Shaping a nanobody against a YecA family protein

A phenylalanine in one of the target's helices lay between two loops of the starting nanobody, touching a phenylalanine from each. The target was a YecA family protein from an unclassified Bradyrhizobium, possibly a single domain of it. All structures and binding effects here came from computation, and none was measured.

Target sequence: MPLEELERWLQARVDQHPAATNLPMLDGYVAAIVAGPVSMSPLDWICPLLAIDADAFNHGGTPEFAAISAVALRHNDISNTLSTAPDRFAPMHRRKPSGDVDPRPWCQGFYAAMRLKLLA

Starting nanobody: QVQLQESGGGLVQAGGSLRLSCAASGRTIGFYVVGWFRQAPGKEREFVAAIKVLTGSTKYVDSVKGRFTISRDNSKNTVYLEMNSLKPEDTAVYYCGAEFSLELILTSEDDYDYWGQGTQVTVSS

Co-folded model of the target and the binder:
């Protein structure tokens, strides 16, 4: 699933209460999962992120499976970048109407994942 | 829960080749790390290779780099270990392990919860 399609998919499902509703928020969340000291099962952090049932991991060819795969690929990209070339890590930020970078959605996502780890 | 079955072991001359299979059932392994381990008599189970099934990213122990290739076939829910240039010191029971994880640094047997029963590989000189 392309990232633009993933964002639209999340936005169409806001009534399901996914932990991220846009790409900056999703990216901050995933970055916190990668950067944290304790490894978590993919079920424990992806299911609340996408507001999906765990059974979605077992059914290929579904939108849910495609969304999981896109999240997992971003996780692996961040993990590889931070371990091999951390200076190259580039957060996915949106711009404000003023044209400046808006860091708030990314930080909201990051914080949501940190809260999840603390409650675990 | 995932169930694993190894196959493809046997007797082979030094310099020969074998392909081991780790067939998974009960769960799709797309989000698992699958690792190959080996155990010679009187020794601990040692890491050989792992694959992150989703991405195909791999890790090998130094002693098998360039000789062994781990790969996957998602349509068959199966992971392979292709072993070339086999040496007598490769003689062992080979086990596949699986863990539901996106991390590739699963190189200890304690990192894996699911195991097959093993397949014997014997390399004669």
């Amino acid at each position: 699933m392309p990232l633009e399609e993933l964002e639209r998919w999340l936005q169409a499902r806001v009534d399901q209460h996914p932990a991220a509703t846009n790409l900056p928020m999703l990216d901050g969340y995933v970055a916190a999962i990668v950067a944290g000291p304790v490894s978590m099962s993919p079920l424990d952090w992806i299911c609340p992120l996408l507001a999906i049932d765990a059974d979605a991991f077992n059914h290929g060819g579904t939108p849910e499976f495609a969304a999981i795969s896109a999240v997992a690929l971003r996780h692996n990209d961040i993990s590889n970048t931070l371990s091999t070339a951390p200076d190259r890590f580039a957060p996915m930020h949106r711009r404000k109407p003023s044209g400046d970078v808006d860091p708030r959605p990314w930080c909201q996502g990051f914080y949501a994942a940190m809260r999840l780890k603390l409650l675990a | 829960q995932v169930q694993l079955q190894e196959s493809g072991g046997g007797l082979v001359q030094a310099g020969g080749s074998l392909r081991l299979s780790c067939a998974a059932s009960g769960r799709t392994i797309g989000f698992y790390v699958v690792g190959w381990f080996r155990q010679a008599p009187g020794k601990e189970r040692e890491f050989v290779a792992a694959i992150k099934v989703l991405t195909g990213s791999t890790k090998y122990v130094d002693s098998v780099k360039g000789r062994f290739t781990i790969s996957r076939d998602n349509s068959k829910n199966t992971v392979y270990l292709e072993m070339n240039s086999l040496k007598p010191e490769d003689t062992a029971v080979y086990y596949c392990g699986a863990e539901f994880s996106l991390e590739l640094i699963l190189t200890s047997e304690d990192d894996y919860d699911y195991w097959g029963q093993g397949t014997q590989v014997t390399v004669s000189s």

Numbering runs sequentially along each chain, without an antibody scheme. That central phenylalanine was target F57, and its binder partners were F31 in CDR1 and F100 in CDR3. Each candidate was made from the working design, meaning the best so far, and compared with it.

The first candidate combined F31P, F100Y and S101R. Binder F31 had rested against target F57, F65, I68 and S69, F100 against P42, L43 and F57, and S101 had only grazed P42. With these mutations, binding was predicted to weaken. No reliable pose emerged, so new contacts could not be read. Proline removed an aromatic ring and tyrosine brought a hydroxyl to a greasy patch, either of which may have hurt.

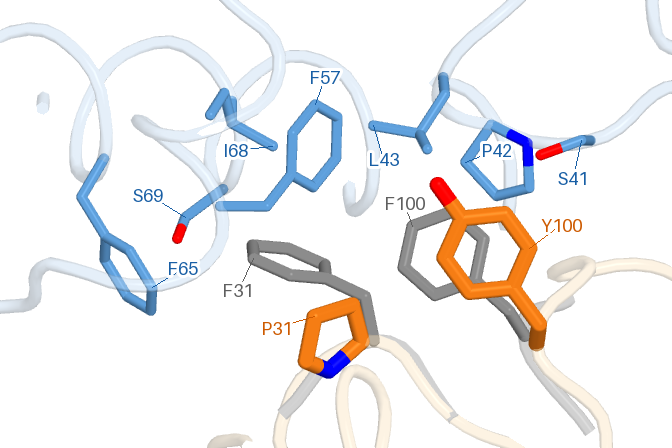
F100Y and F31P overlaid on the earlier pose near target P42, L43, F57 and F65, with old side chains gray, new ones orange and target residues blue. Only one of the repeated predictions is pictured each time, with dashes for its possible hydrogen bonds; the text counts only contacts that most of the models share.

Next came F31L, S101Y and E103Q. Binder F31 had supplied the ring beside target F57 and F65, while S101 and E103 in CDR3 had brushed target P42 and H75, respectively. With this set, the modelled association seemed to deteriorate. The binder could not be placed with confidence. Leucine is hydrophobic but lacks a flat aromatic face, a possible cost that could not be separated from the other two changes.

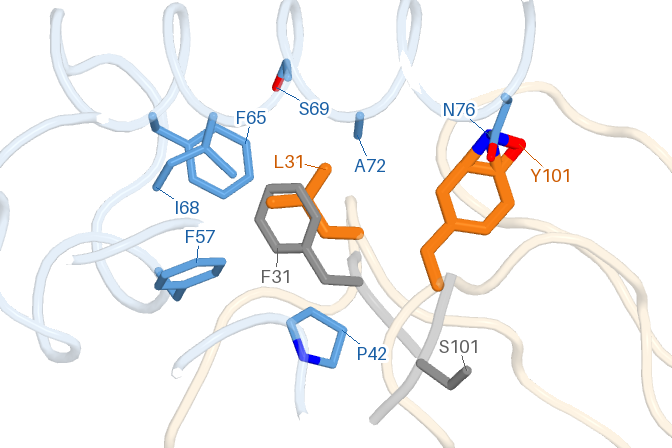
F31L and S101Y with target P42, F57, F65 and I68.

Another candidate carried T55S, F100Y and L102S. Binder T55 in CDR2 had lightly touched target L73 and N76, F100 had covered P42, L43 and F57, and L102 had nestled among P42, W45, A72 and H75. Together, the mutations lowered predicted affinity. The pose was uncertain, though a small polar serine would plausibly leave the hydrophobic surface around target W45 poorly covered.

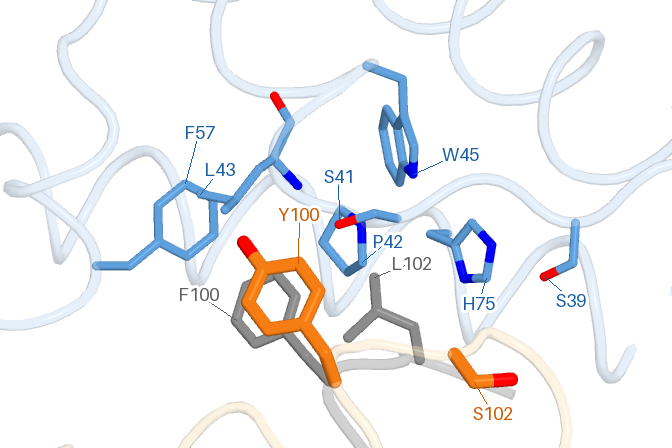
F100Y and L102S overlaid on the earlier pose, with target P42, L43, W45 and F57.

F100I and S101P changed adjacent CDR3 residues, the first lying against target P42, L43 and F57 and the second just reaching P42. Compared with the working design, this variant's predicted binding was judged worse. It gave no dependable pose. Proline restricts the backbone and may have distorted the loop, but the pair did not reveal what isoleucine would do alone.

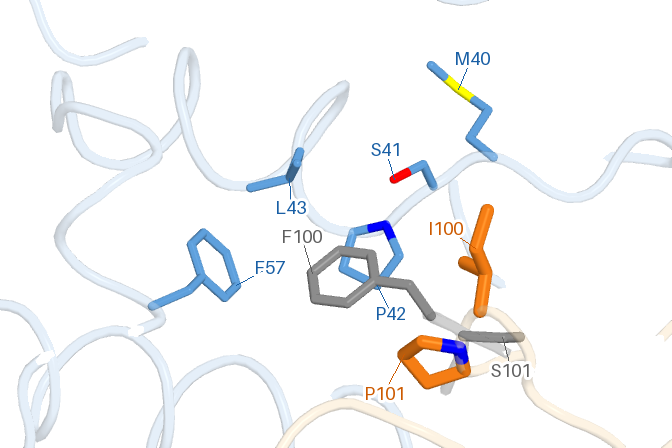
F100I and S101P overlaid on the earlier pose, beside target P42, L43 and F57.

R27H replaced a CDR1 arginine that had leaned against target N58. On evaluation, this binder was expected to bind more weakly than the working design. Its placement was unresolved. Histidine is shorter than arginine and usually uncharged, but the contacts offered no explanation of the loss.

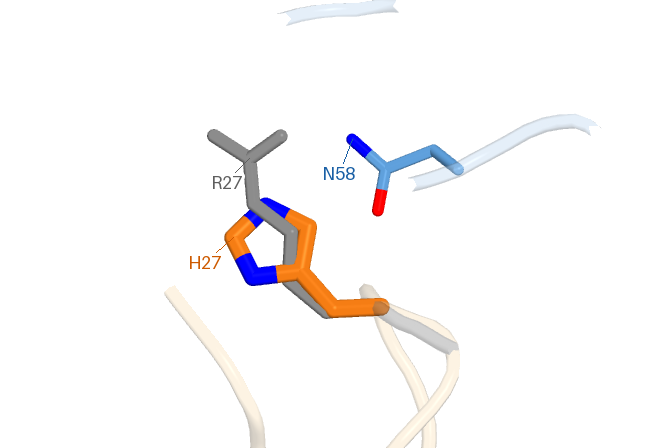
R27H overlaid on the earlier pose, next to target N58.

F100I, S101Y and L102Q then rewrote a stretch of CDR3. Binder F100 had met target P42, L43 and F57, S101 had skimmed P42, and L102 had met P42, W45, A72 and H75. With these mutations, computed binding weakened. No trustworthy pose was found. A polar amide at 102 may have suited its largely nonpolar surroundings poorly, although the bulky tyrosine was also a suspect.

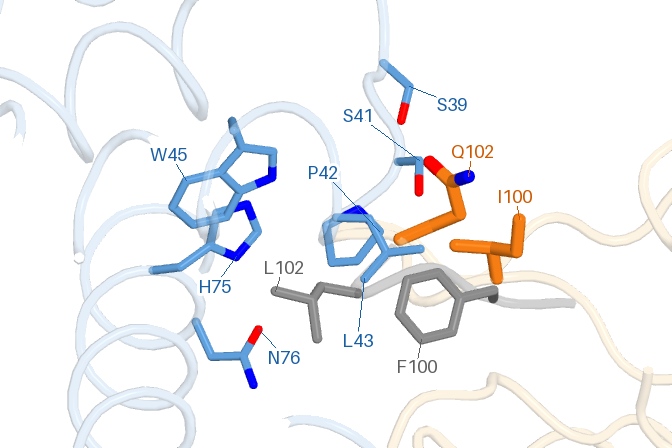
F100I and L102Q overlaid on the earlier pose, with target P42, L43, W45 and H75.

F31H altered only the binder ring that sat among target F57, F65, I68 and S69. With it, the predicted association seemed to worsen, and the binder's position was uncertain. Histidine is aromatic but smaller and more polar than phenylalanine, so this patch probably needed hydrophobicity as well as flatness.

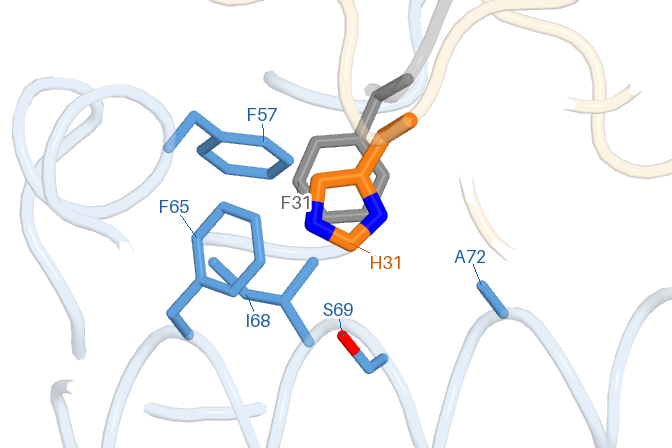
F31H with target F57, F65, I68, S69 and A72.

F31W put a larger ring in place of the same phenylalanine, beside target F57, F65, I68 and S69. Its effect was to lower the computed affinity. Again no pose could be trusted. Taken with histidine, the result suggested that aromatic character was insufficient and that the size and shape of the ring mattered.

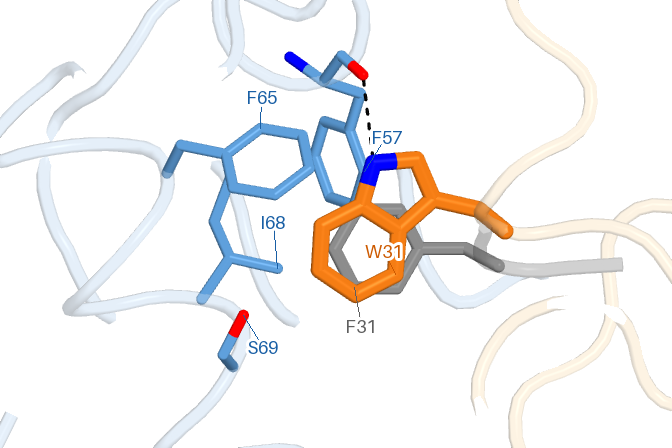
F31W among target F57, F65, I68 and S69.

L54M, F100I and L102I came together. Binder L54 in CDR2 had touched target A72, F100 had touched P42, L43 and F57, and L102 had touched P42, W45, A72 and H75. Against the working design, predicted binding was judged far better, and all three mutations were carried forward.

Binder M54 and I100 kept their predecessors' partners. I102 lay against target P42 and A72, and its backbone formed a hydrogen bond to N76. In CDR1, the unchanged T28 gained a backbone-to-backbone hydrogen bond with target N58, and both touched G60 and hydrogen-bonded to its backbone. Reshaping the side chains while keeping them hydrophobic may have let the whole binder settle better. No single mutation could be credited, and F100I had already appeared in two losing combinations.

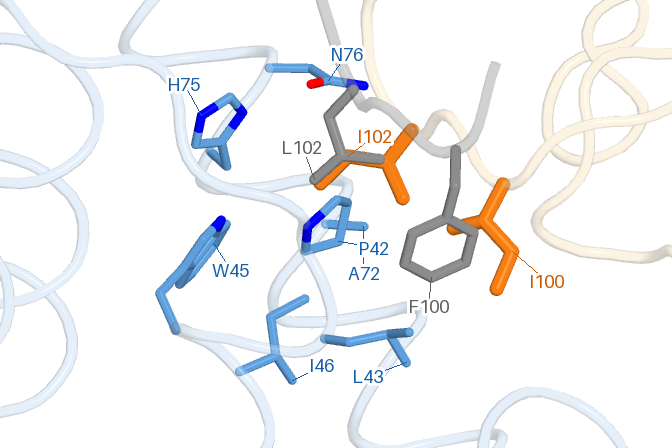
L102I and F100I with target P42, L43, W45, A72 and N76.

T28I replaced that CDR1 threonine, which by then hydrogen-bonded to the backbone of target N58 and G60 and lay against G60 and F65. Once evaluated, the candidate was predicted to bind far more weakly than the working design. It had no convincing pose. Isoleucine retains threonine's branching but adds bulk and lacks its hydroxyl, so lost hydrogen bonding or crowding was the likely cause.

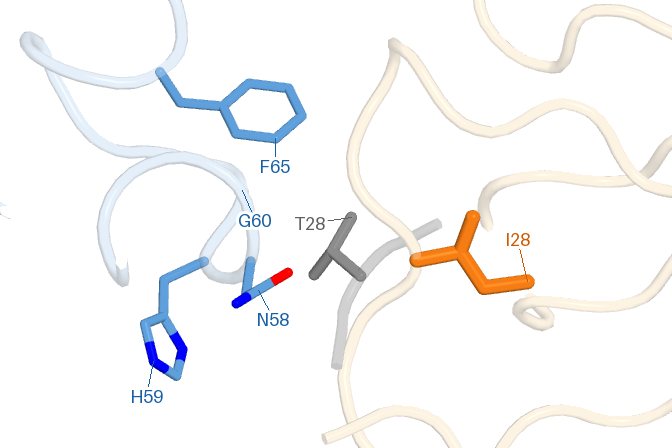
T28I overlaid on the earlier pose, by target N58, H59, G60 and F65.

F31I was paired with E103S. Binder F31 still contacted target F57, F65, I68 and S69, and E103 now rested on H75 and hydrogen-bonded to S79. With the pair, predicted binding weakened sharply. The complex could not be modelled with confidence. Isoleucine gave up the ring and serine was probably too short to reach target S79, so either could have contributed.

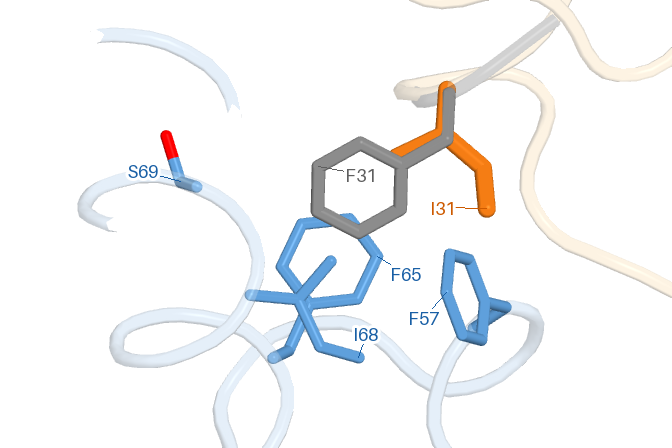
F31I overlaid on the earlier pose, among target F57, F65, I68 and S69.

Y32K, K52S and I102T spanned all three binding loops. Binder Y32 had hydrogen-bonded to target N58, K52 had only brushed N76, and I102 had contacted P42 and A72 while its backbone bonded to N76. With these changes, the computed association seemed to deteriorate greatly. No clear pose remained. Removing the tyrosine and putting a smaller, more polar residue at 102 were both plausible causes.

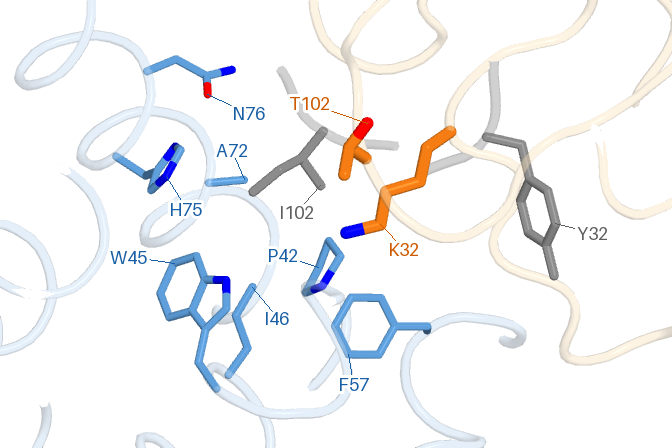
I102T and Y32K overlaid on the earlier pose, with target P42, W45, F57, A72 and N76.

G30A added a methyl group to a CDR1 glycine that had just grazed target F65. This cut the predicted affinity severely and left the pose in doubt. So slight an original contact did not account for so large an effect.

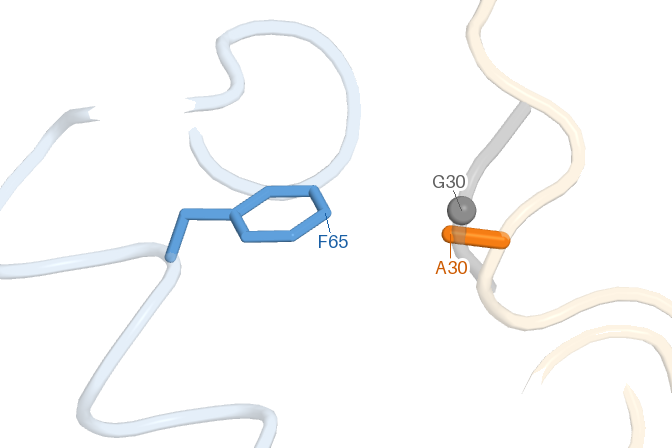
G30A beside target F65.

G30E placed a longer, charged side chain on the same glycine at the edge of target F65. In comparison with the working design, its computed binding was judged better, and it was kept. Binder E30 now lay against F65, although T28 lost its contact and hydrogen bond with target G60. Glutamate's methylene groups may have reached the ring while its charge stayed in water. Alanine lacked that reach, though this hardly explained why it fared so much worse than glycine.

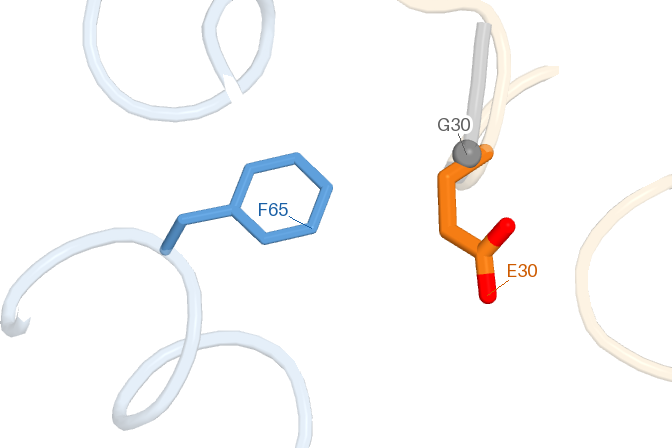
G30E next to target F65.

E30V, M54L and L104Q followed. Binder E30 had contacted target F65, M54 had contacted A72, and L104 in CDR3 had faintly touched S39. The evaluation predicted much weaker binding than for the working design. No pose was dependable. Valine and leucine replaced longer, unbranched side chains and may have lost reach, but the individual effects stayed unknown.

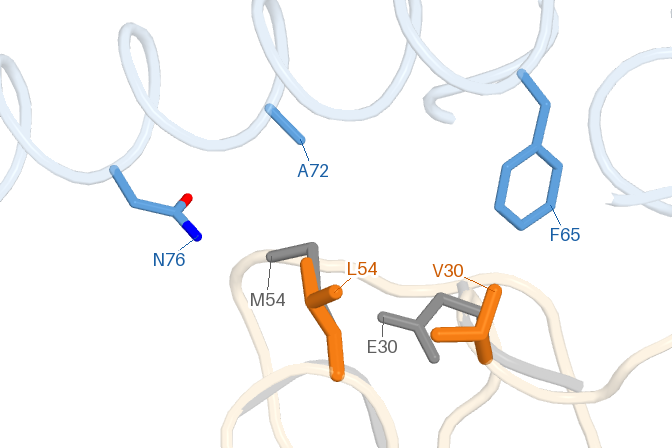
M54L and E30V overlaid on the earlier pose, with target F65, A72 and N76.

R27H returned, accompanied by K52Q. Binder R27 still leaned on target N58, whereas K52, which had hydrogen-bonded to N76 in the starting design, no longer held a stable contact. With both mutations, binding was predicted to improve, and the pair entered the working design.

Binder H27 kept the contact with target N58 and added a hydrogen bond to it. Q52 found no lasting partner, while E103 gained a contact with target N76. The new bond may have helped, yet R27H alone had lost in the starting design. The difference could have come from K52Q or from the mutations accumulated since then.

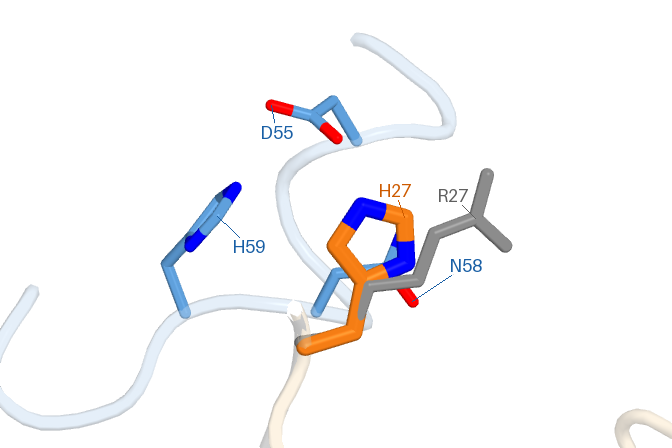
R27H with target D55, N58 and H59.

G26N and M54E changed a CDR1 glycine that skimmed target H59 and the CDR2 methionine that lay against A72. With them, the modelled association seemed to decline steeply. Binder N26 only brushed target N58 and H59, E54 made no persistent contact, and H27 lost its hydrogen bond to N58. A carboxylate was probably a poor partner for the methyl group of A72, and asparagine may have disturbed CDR1.

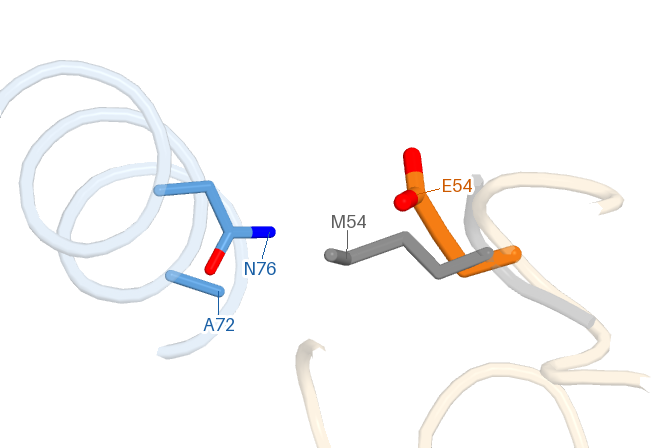
M54E near target A72 and N76.

F31D exchanged the binder ring among target F57, F65, I68 and S69 for a short acidic side chain. It lowered the expected affinity drastically, and no credible pose resulted. Aspartate would cover little of this hydrophobic patch, and burying its charge would probably be costly.

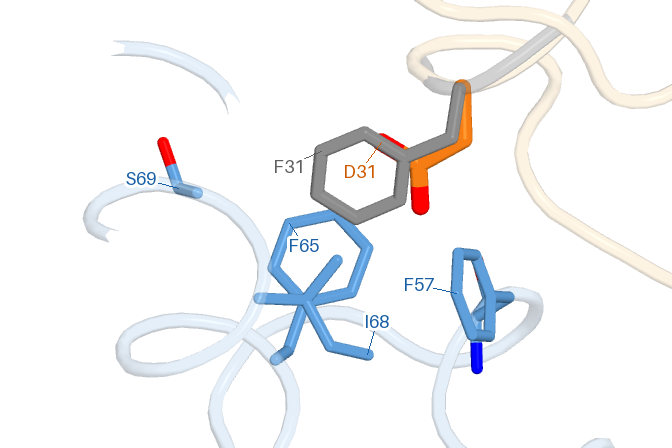
F31D overlaid on the earlier pose, with target F57, F65, I68 and S69.

The best design overall carried R27H, G30E, K52Q, L54M, F100I and L102I. It was predicted to bind far better than the starting nanobody, and its interface was modelled with confidence.

Final sequence: QVQLQESGGGLVQAGGSLRLSCAASGHTIEFYVVGWFRQAPGKEREFVAAIQVMTGSTKYVDSVKGRFTISRDNSKNTVYLEMNSLKPEDTAVYYCGAEISIELILTSEDDYDYWGQGTQVTVSS

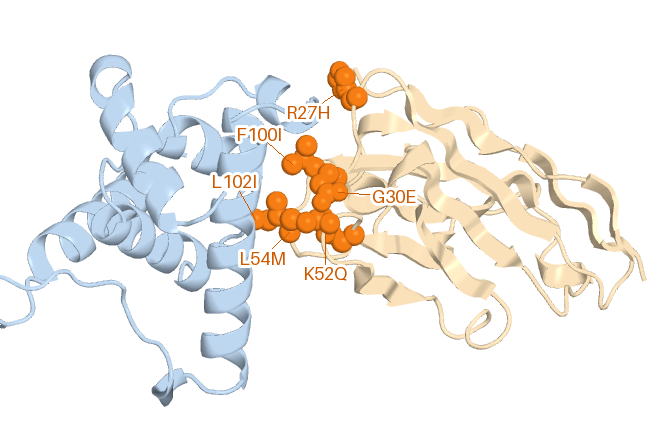
The whole final complex, with the target pale blue, the binder pale orange and side chains that differ from the start as orange spheres.

The predictions favored a hydrophobic center with polar contacts around it. At binder position 31 they favored phenylalanine, against target F57, F65, I68 and S69, and every candidate that replaced it lost. They also favored a nonpolar set, tested together: M54 on target A72, I100 on P42, L43 and F57, and I102, which in the final model met P42, W45, A72 and H75 and bonded to N76 through its backbone.

At the rim, the favored design hydrogen-bonded to target N58 through binder H27, Y32 and the backbone of T28, with histidine at 27 succeeding only in the later context. Long glutamate side chains served at 30, against target F65, and at 103, against H75 and N76 with a hydrogen bond to S79. The predictions argued against smaller, larger or more polar rings and charge at 31, isoleucine at 28 and alanine at 30. Less certainly, since these came only in combinations, they disfavored changes at 101 and polar or charged side chains at 54, 100 and 102.